A binder for this site on a cupin domain-containing protein from Polyangium faced a mixed surface. Greasy side chains lay among histidines and charges of both signs, some on loops and some on strands. Covering nonpolar atoms on such a surface can also strip water from polar ones, which then need new partners.

The target sequence was: MLAGIVPMKRPSYIVNQSESPRRTAKIISTGEPLAAVADLSGPAGLCQLRIQHEILPPGHRSSSPHAHTHREEFVYVLEGEPDAWIDGELYPLRRGDTIALCAGTGIAHSIINNSKREVHILAIASSPEQDGCYFPLSGIRDNVPDEIAIAWAGRLRGAHDGRARAVDPAEADVDSSPIEHE

The starting binder, a helical miniprotein of 72 residues, was: RTPEELYFLILDALDELEKSDDPVYIEMVKNEFRVMARELVRKSRNDPEYMEKARKARERFKRIMEEKRKKQ

Predicted complex (target, then binder):
């Protein structure tokens, strides 16, 4: 190309996720790494939508399972075959699957990559002025009344511990049964 | 956990809070920080060095939360 041509910059609200800073979240007390997250919403100026591209390496999960009082959530599987943890049970997902999580239902959820390949999801959430969050497996609650947390604890239908299964590359065909790590 | 181990985890939590703009992640880490800071004080009530570390950690926490509030 000719010297002195300045490449045209796109408006700041047009980005490729690969241009966004990405950080791996973690559970501090245990050191467990979670998703590698790129925020697609805040830097673009969105204040009512929270939109994140999350990459889950094999054996990672998106979060501890949780439920919100006011925040609606929506997940789109962009790539890979993760599991949805819903109220203690695992549901296999594939590319193109979506999960709509209405606020206030107490449906606890998380995305777990029990496969051998990277999983990519688009995580979308509302930004309510007030919100409460309940973590059924630890019993931790933030801004959730006791009676609501008790009712939501009663939603658990399965005994799955919410943790990803350890995956050894040499044992790629290993049974999908969960493996306790603590 | 020893006071030294708790203090390292507390510093790690503060670093994560400072770096992150993810409100869900921030809330999770804030909760962990508060629990660990409380435990550090409980375990170190007769140890002036770690009581001072706990005090400084809570002051840093307050500064980080104030700076995040300004961004909103």
């Amino acid at each position: 190309m000719l010297a002195g041509i300045v490449p045209m910059k796109r408006p700041s609200y047009i980005v490729n996720q690969s241009e966004s800073p990405r950080r791996t979240a973690k559970i501090i007390s245990t050191g467990e790494p979670l998703a590698a997250v790129a925020d697609l919403s805040g830097p673009a100026g969105l204040c009512q939508l929270r939109i994140q591209h999350e990459i889950l390496p094999p054996g990672h999960r998106s979060s501890s399972p949780h439920a919100h009082t006011h925040r609606e959530e929506f997940v789109y599987v962009l790539e890979g075959e993760p599991d949805a943890w819903i109220d203690g049970e695992l549901y296999p997902l594939r590319r193109g699957d979506t999960i709509a999580l209405c606020a206030g239902t107490g449906i606890a959820h998380s995305i777990i990559n029990n496969s051998k390949r990277e999983v990519h999801i688009l995580a979308i959430a509302s930004s309510p002025e007030q919100d409460g969050c309940y973590f059924p497996l630890s019993g931790i609650r933030d801004n959730v009344p006791d009676e609501i947390a008790i009712a939501w604890a009663g939603r658990l239908r399965g005994a799955h511990d919410g943790r990803a299964r350890a995956v050894d590359p040499a044992e790629a065909d290993v049974d999908s049964s969960p493996i306790e790590h603590e | 956990r020893t006071p030294e181990e708790l203090y390292f985890l507390i510093l790690d939590a503060l670093d994560e809070l400072e770096k992150s703009d993810d409100p869900v992640y921030i809330e999770m880490v804030k909760n962990e920080f508060r629990v660990m800071a409380r435990e550090l004080v409980r375990k170190s009530r007769n140890d002036p060095e770690y009581m001072e570390k706990a005090r400084k950690a809570r002051e840093r926490f307050k500064r980080i939360m104030e700076e995040k509030r300004k961004k909103q």

All structures and outcomes here were computed rather than measured, with each edit's effect inferred from how a model judged the predicted interface. Each round altered the parent, meaning the best design up to that point.

The first round made the edit D21L, in the loop between the binder's first two helices. From what the model said, it likely diminished binding greatly. Asp21 had only grazed the target's Arg50, and with leucine there the binder could no longer be placed with confidence. So faint a contact hardly explained the loss. Aspartate may have helped shape the loop, or its charge may have suited the nearby arginine. The parent was kept.

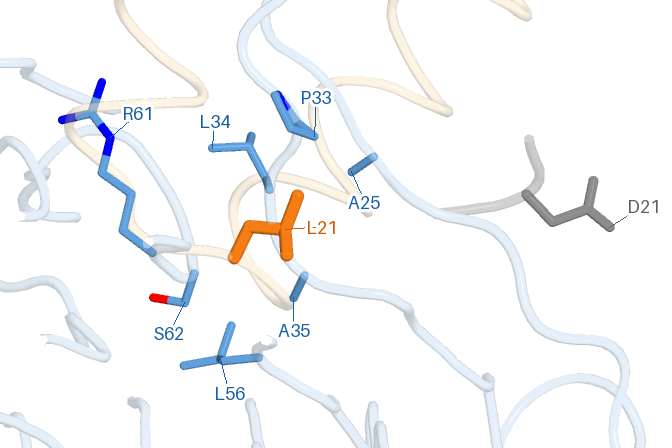
D21L is overlaid on the parent's pose near the target's Leu34, Arg61 and Ser62, with the old side chain in gray, the new one in orange and target residues in blue. Only one of the repeated predictions is pictured each time, with dashes for its possible hydrogen bonds; the text goes by what most predictions agree on, which may be fewer bonds.

For V29A, in the binder's second helix, the model expected binding to fall. Val29 had rested against Ile28 in a target loop, whereas alanine scarcely reached it. Removing two methyl groups probably left that nonpolar side chain less well covered, and valine stayed.

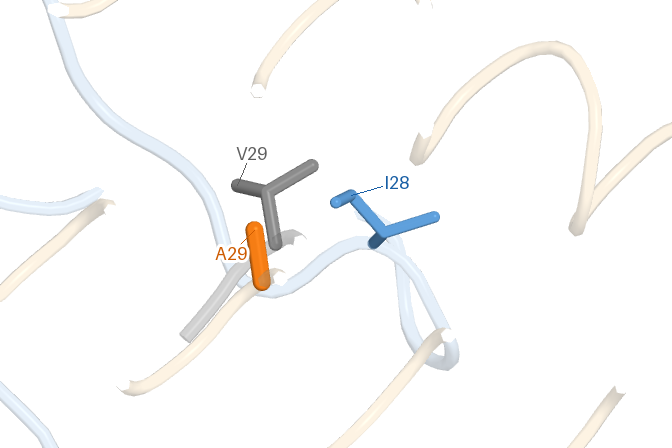
V29A is shown beside the target's Ile28.

In the E32N variant, also altered in the second helix, the binder's predicted hold on the target was far weaker. Glu32 had lain against the target's Ile27 and Ile28, hydrogen bonding to the backbone of Ile28 and Ser29 and to the serine's side chain. The variant had no reliable docked position. Asparagine is shorter and uncharged, and it probably could not reproduce that cluster of bonds. The edit was dropped.

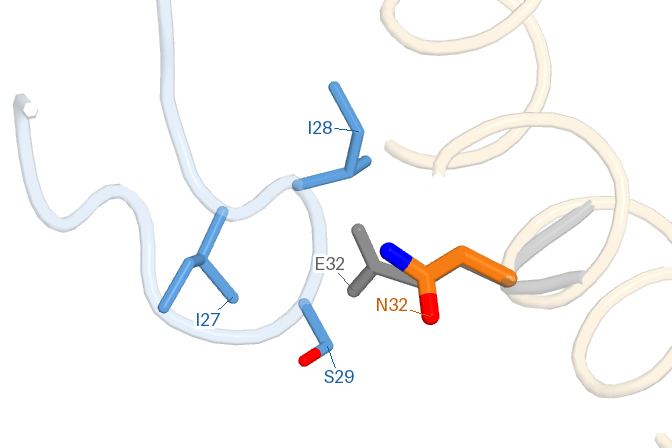
E32N is overlaid on the parent's pose next to the target's Ile27, Ile28 and Ser29.

The predicted verdict on V24T, near the start of the second helix, was an improvement. Val24 had just brushed the target's Arg71, while threonine settled against His66 on a target strand. Threonine has nearly the shape of valine but swaps a methyl for a hydroxyl, which may have suited this polar, histidine-rich patch, although the new contact was simply packing. This variant became the parent.

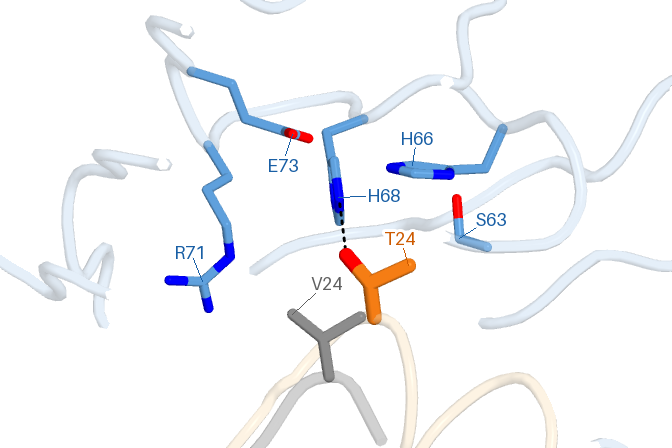
V24T is shown among the target's His66, His68, Arg71 and Glu73.

Next door, P23A likely diminished binding, according to the model. Pro23, at the head of the second helix, had leaned on both Arg50 and Arg71 of the target. Alanine kept only the Arg71 contact. The proline ring plausibly offered more surface to the long arginine side chains while stiffening the start of the helix, and it was retained.

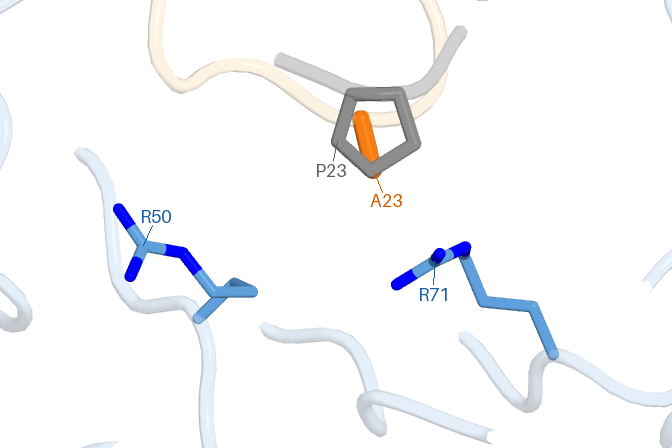
P23A is shown with the target's Arg50 and Arg71.

With L9I, in the first helix, the model expected binding to fall steeply. Both leucine and isoleucine touched the target's Ile28, so the local contact did not account for the change. Elsewhere, however, the binder's Tyr25 lost its packing against the target's Lys26, and the binder's Met28 lost touch with the target's Ser63. Isoleucine branches closer to the backbone, which may have shifted how the helices sat on the target. Leucine remained.

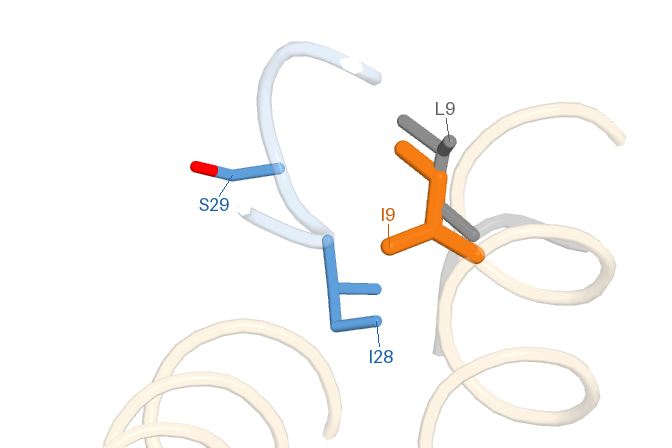
L9I is shown near the target's Ile28 and Ser29.

In the E16N variant, changed further along the first helix, the modelled hold on the target was stronger. Glu16 had formed a salt bridge with the target's Arg23 and lain against Lys26 and Ile28. Asparagine made a hydrogen bond to Arg23 instead and kept the Ile28 contact. Giving up a salt bridge is no obvious route to a gain, so the contacts left the result unexplained, though a shorter, neutral side chain may be easier to bury beside isoleucine. The edit was carried forward.

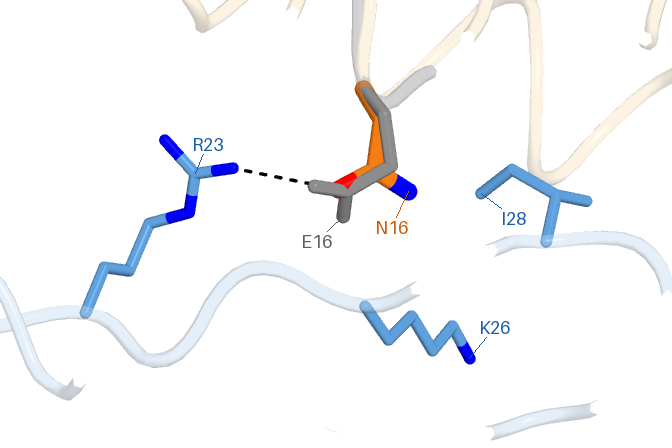
E16N is shown with the target's Arg23, Lys26 and Ile28.

E27A, in the second helix, came out as a predicted improvement. Glu27 had pressed against the target's Phe135 and Asp142, putting two negative charges close together. Alanine kept both contacts without the repulsion and also reached Cys133. A small nonpolar residue seemed a better match for this partly greasy, partly acidic stretch of strand, even though the binder's Met28 lost a contact with the target's Ser64. The variant became the new parent.

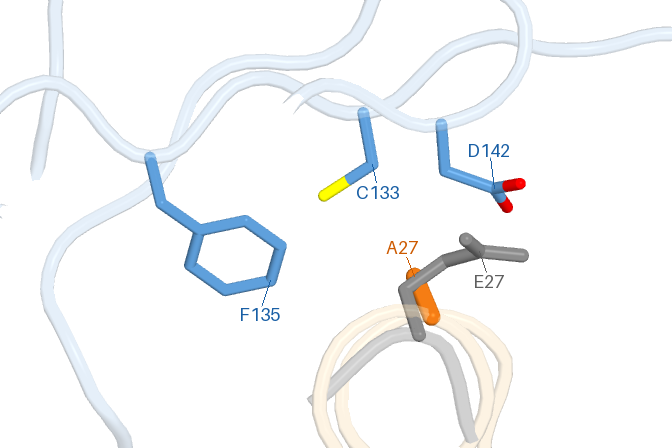
E27A is shown against the target's Cys133, Phe135 and Asp142.

From what the model said, M51Q in the third helix likely had no effect on binding. Neither methionine nor glutamine made lasting contact with the target, so the added polarity presumably had little to act on at the interface. The parent stood.

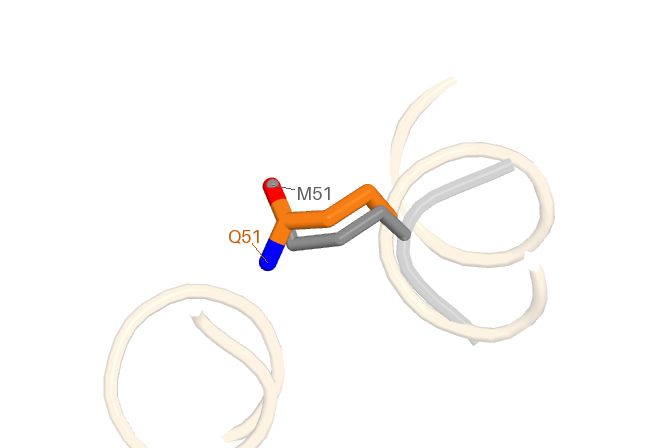
M51Q is shown with no target residue close enough to draw.

The next round combined N31G and M36F, both in the second helix, and the model expected binding to rise. Asn31 had rested on the target's Ile140, which glycine hardly touched. Met36 had only skimmed the target's Ile28, whereas phenylalanine lay against both Ile28 and Ser29. The binder's Lys30 also gained a contact with the target's Asp142. The aromatic ring may have covered the loop better, and glycine may have let the helix settle closer, but neither edit was tested alone and neither could be given the credit. Both were carried forward.

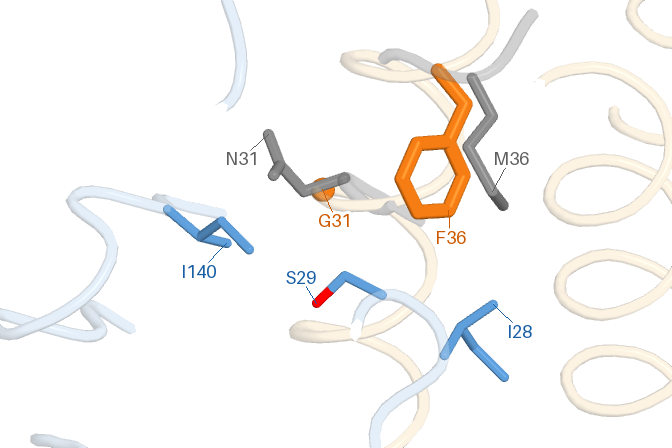
N31G and M36F are shown with the target's Ile28, Ser29 and Ile140.

In the T24V variant, which restored the original residue, the predicted hold was essentially unchanged. By now the binder's Thr24 sat against the target's His66 and Phe135 and hydrogen bonded to His68. Valine lost the hydrogen bond but kept both packing contacts. Threonine's earlier advantage thus seemed to depend on the surrounding sequence, and in this parent the shared shape was apparently enough. With nothing gained, threonine stayed.

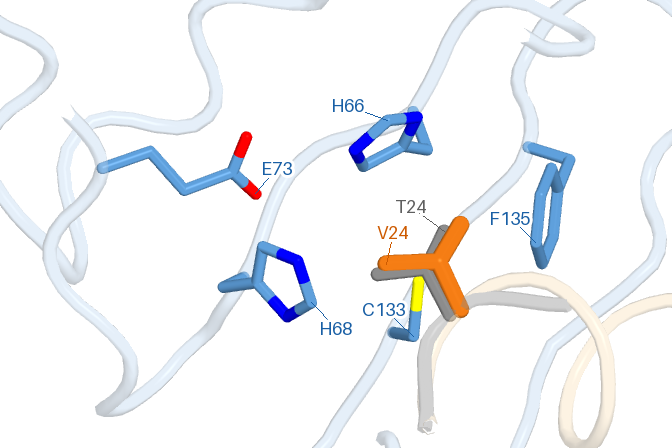
T24V is shown among the target's His66, His68 and Phe135.

The computed result for R1S, at the binder's amino terminus, was a neutral change. Arg1 had hydrogen bonded to the backbone of the target's Ser29, and serine made no persistent contact. A bond from a mobile, water-exposed chain end was probably worth little. The edit was not adopted.

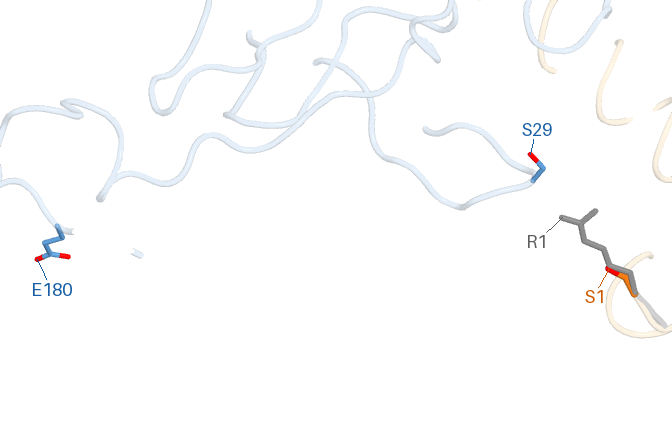
R1S is shown near the target's Ser29 and Glu180.

E39Q, further along the second helix, likely left binding as it was, by the model's account. Glu39 had been near the like charge of Glu182, the target's last residue, while glutamine had no stable partner. Unlike the charge pair at binder position 27, this one involved a chain end that could presumably move aside, so relieving it may have mattered less. The parent was kept.

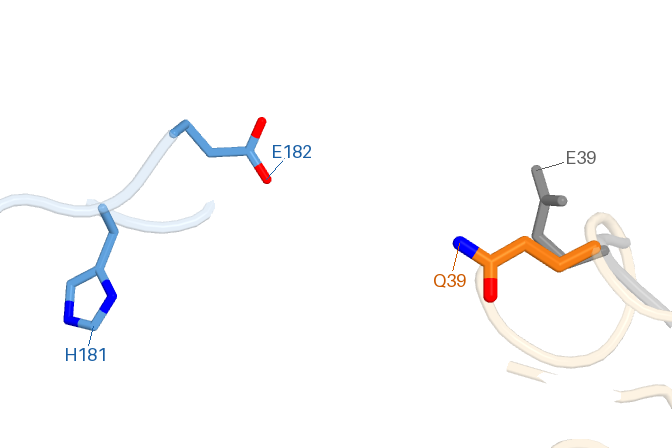
E39Q is shown near the target's His181 and Glu182.

For V35I, in the same helix, the model expected binding to hold steady. Val35 had no consistent contact with the target, and isoleucine's extra carbon reached the target's Ile140. That small addition, apparently at the rim of the interface, made no discernible difference, and valine stayed.

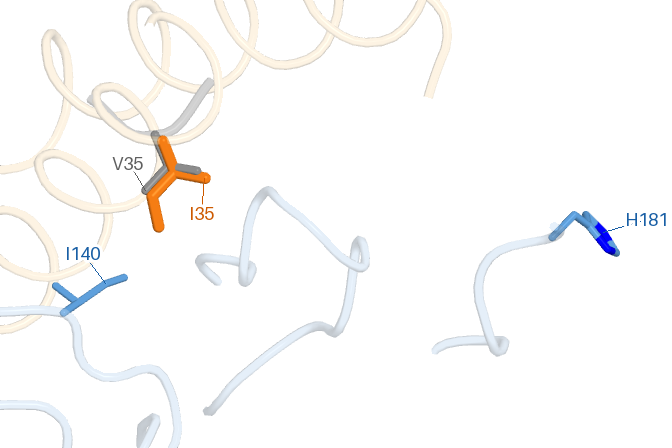
V35I is shown with the target's Ile140 and His181.

In the V35Y variant, the predicted hold was likewise unchanged. Tyrosine, for all its size, found no lasting contact, just as valine had not. Together with the isoleucine result, this suggested a tolerant position where extra bulk brought little. The parent again stood.

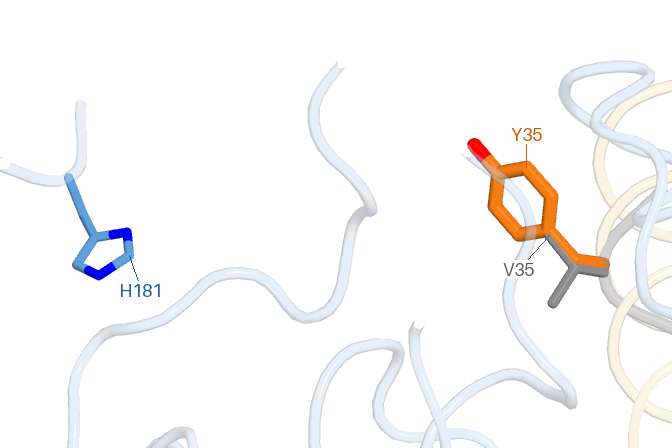
V35Y is shown near the target's His181.

Another round paired D22E, in the loop before the second helix, with E32D, and the predicted result was a severe setback. The binder's Asp22 had hydrogen bonded to the target's Gln52, and its Glu32 had gripped the target's Ile28 and Ser29. The variant could not be docked with any certainty. Both edits preserved charge but changed reach by one carbon, which can be enough to break a hydrogen bond. Shortening position 32 was a plausible cause given E32N, but the two edits were not separated. Neither was kept.

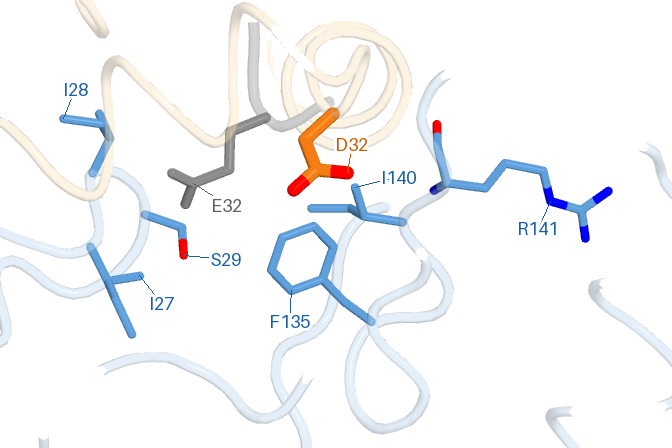
E32D is overlaid on the parent's pose near the target's Ile27, Ile28 and Ser29.

The best design overall carried E16N, V24T, E27A, N31G and M36F. It was predicted to bind far better than the starting design, and its interface was modelled with confidence.

Its sequence was: RTPEELYFLILDALDNLEKSDDPTYIAMVKGEFRVFARELVRKSRNDPEYMEKARKARERFKRIMEEKRKKQ

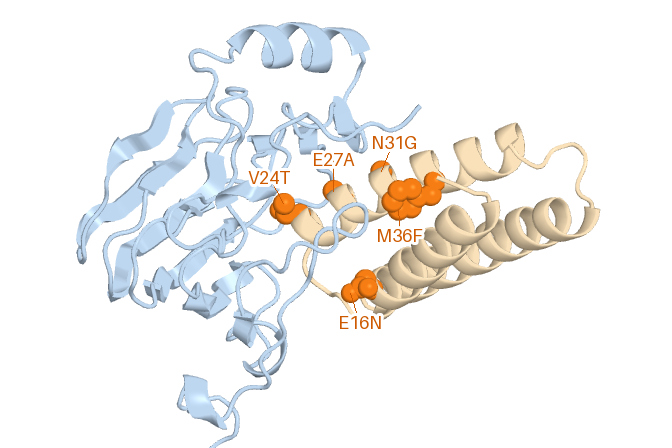
The whole final complex is shown with the target in pale blue, the binder in pale orange and the side chains that differ from the start as orange spheres.

Taken together, the predictions favored a binder that enclosed the target's Ile28 with nonpolar side chains: leucine at binder position 9, valine at 29 and, as part of a pair with Gly31, phenylalanine at 36. Neutral asparagine was preferred to glutamate at 16. A full-length glutamate at 32 bonded to the same target loop, while the binder's Asp12 and Tyr25, never varied, engaged the target's Lys26.

Toward the target's strands, the predictions favored keeping the binder's Asp21 and Pro23 near Arg50, with Asp22 bonded to Gln52. They also favored a small branched residue at 24, threonine or in the later setting valine, against the target's His66 and Phe135. Alanine suited position 27, and the binder's Lys30 supplied an opposite charge for the target's Asp142.

The changes they disfavored were an acid at 27, leucine at 21, isoleucine at 9 and shorter side chains at 23, 29 or 32. The edits tried at binder positions 1, 35, 39 and 51 made little predicted difference.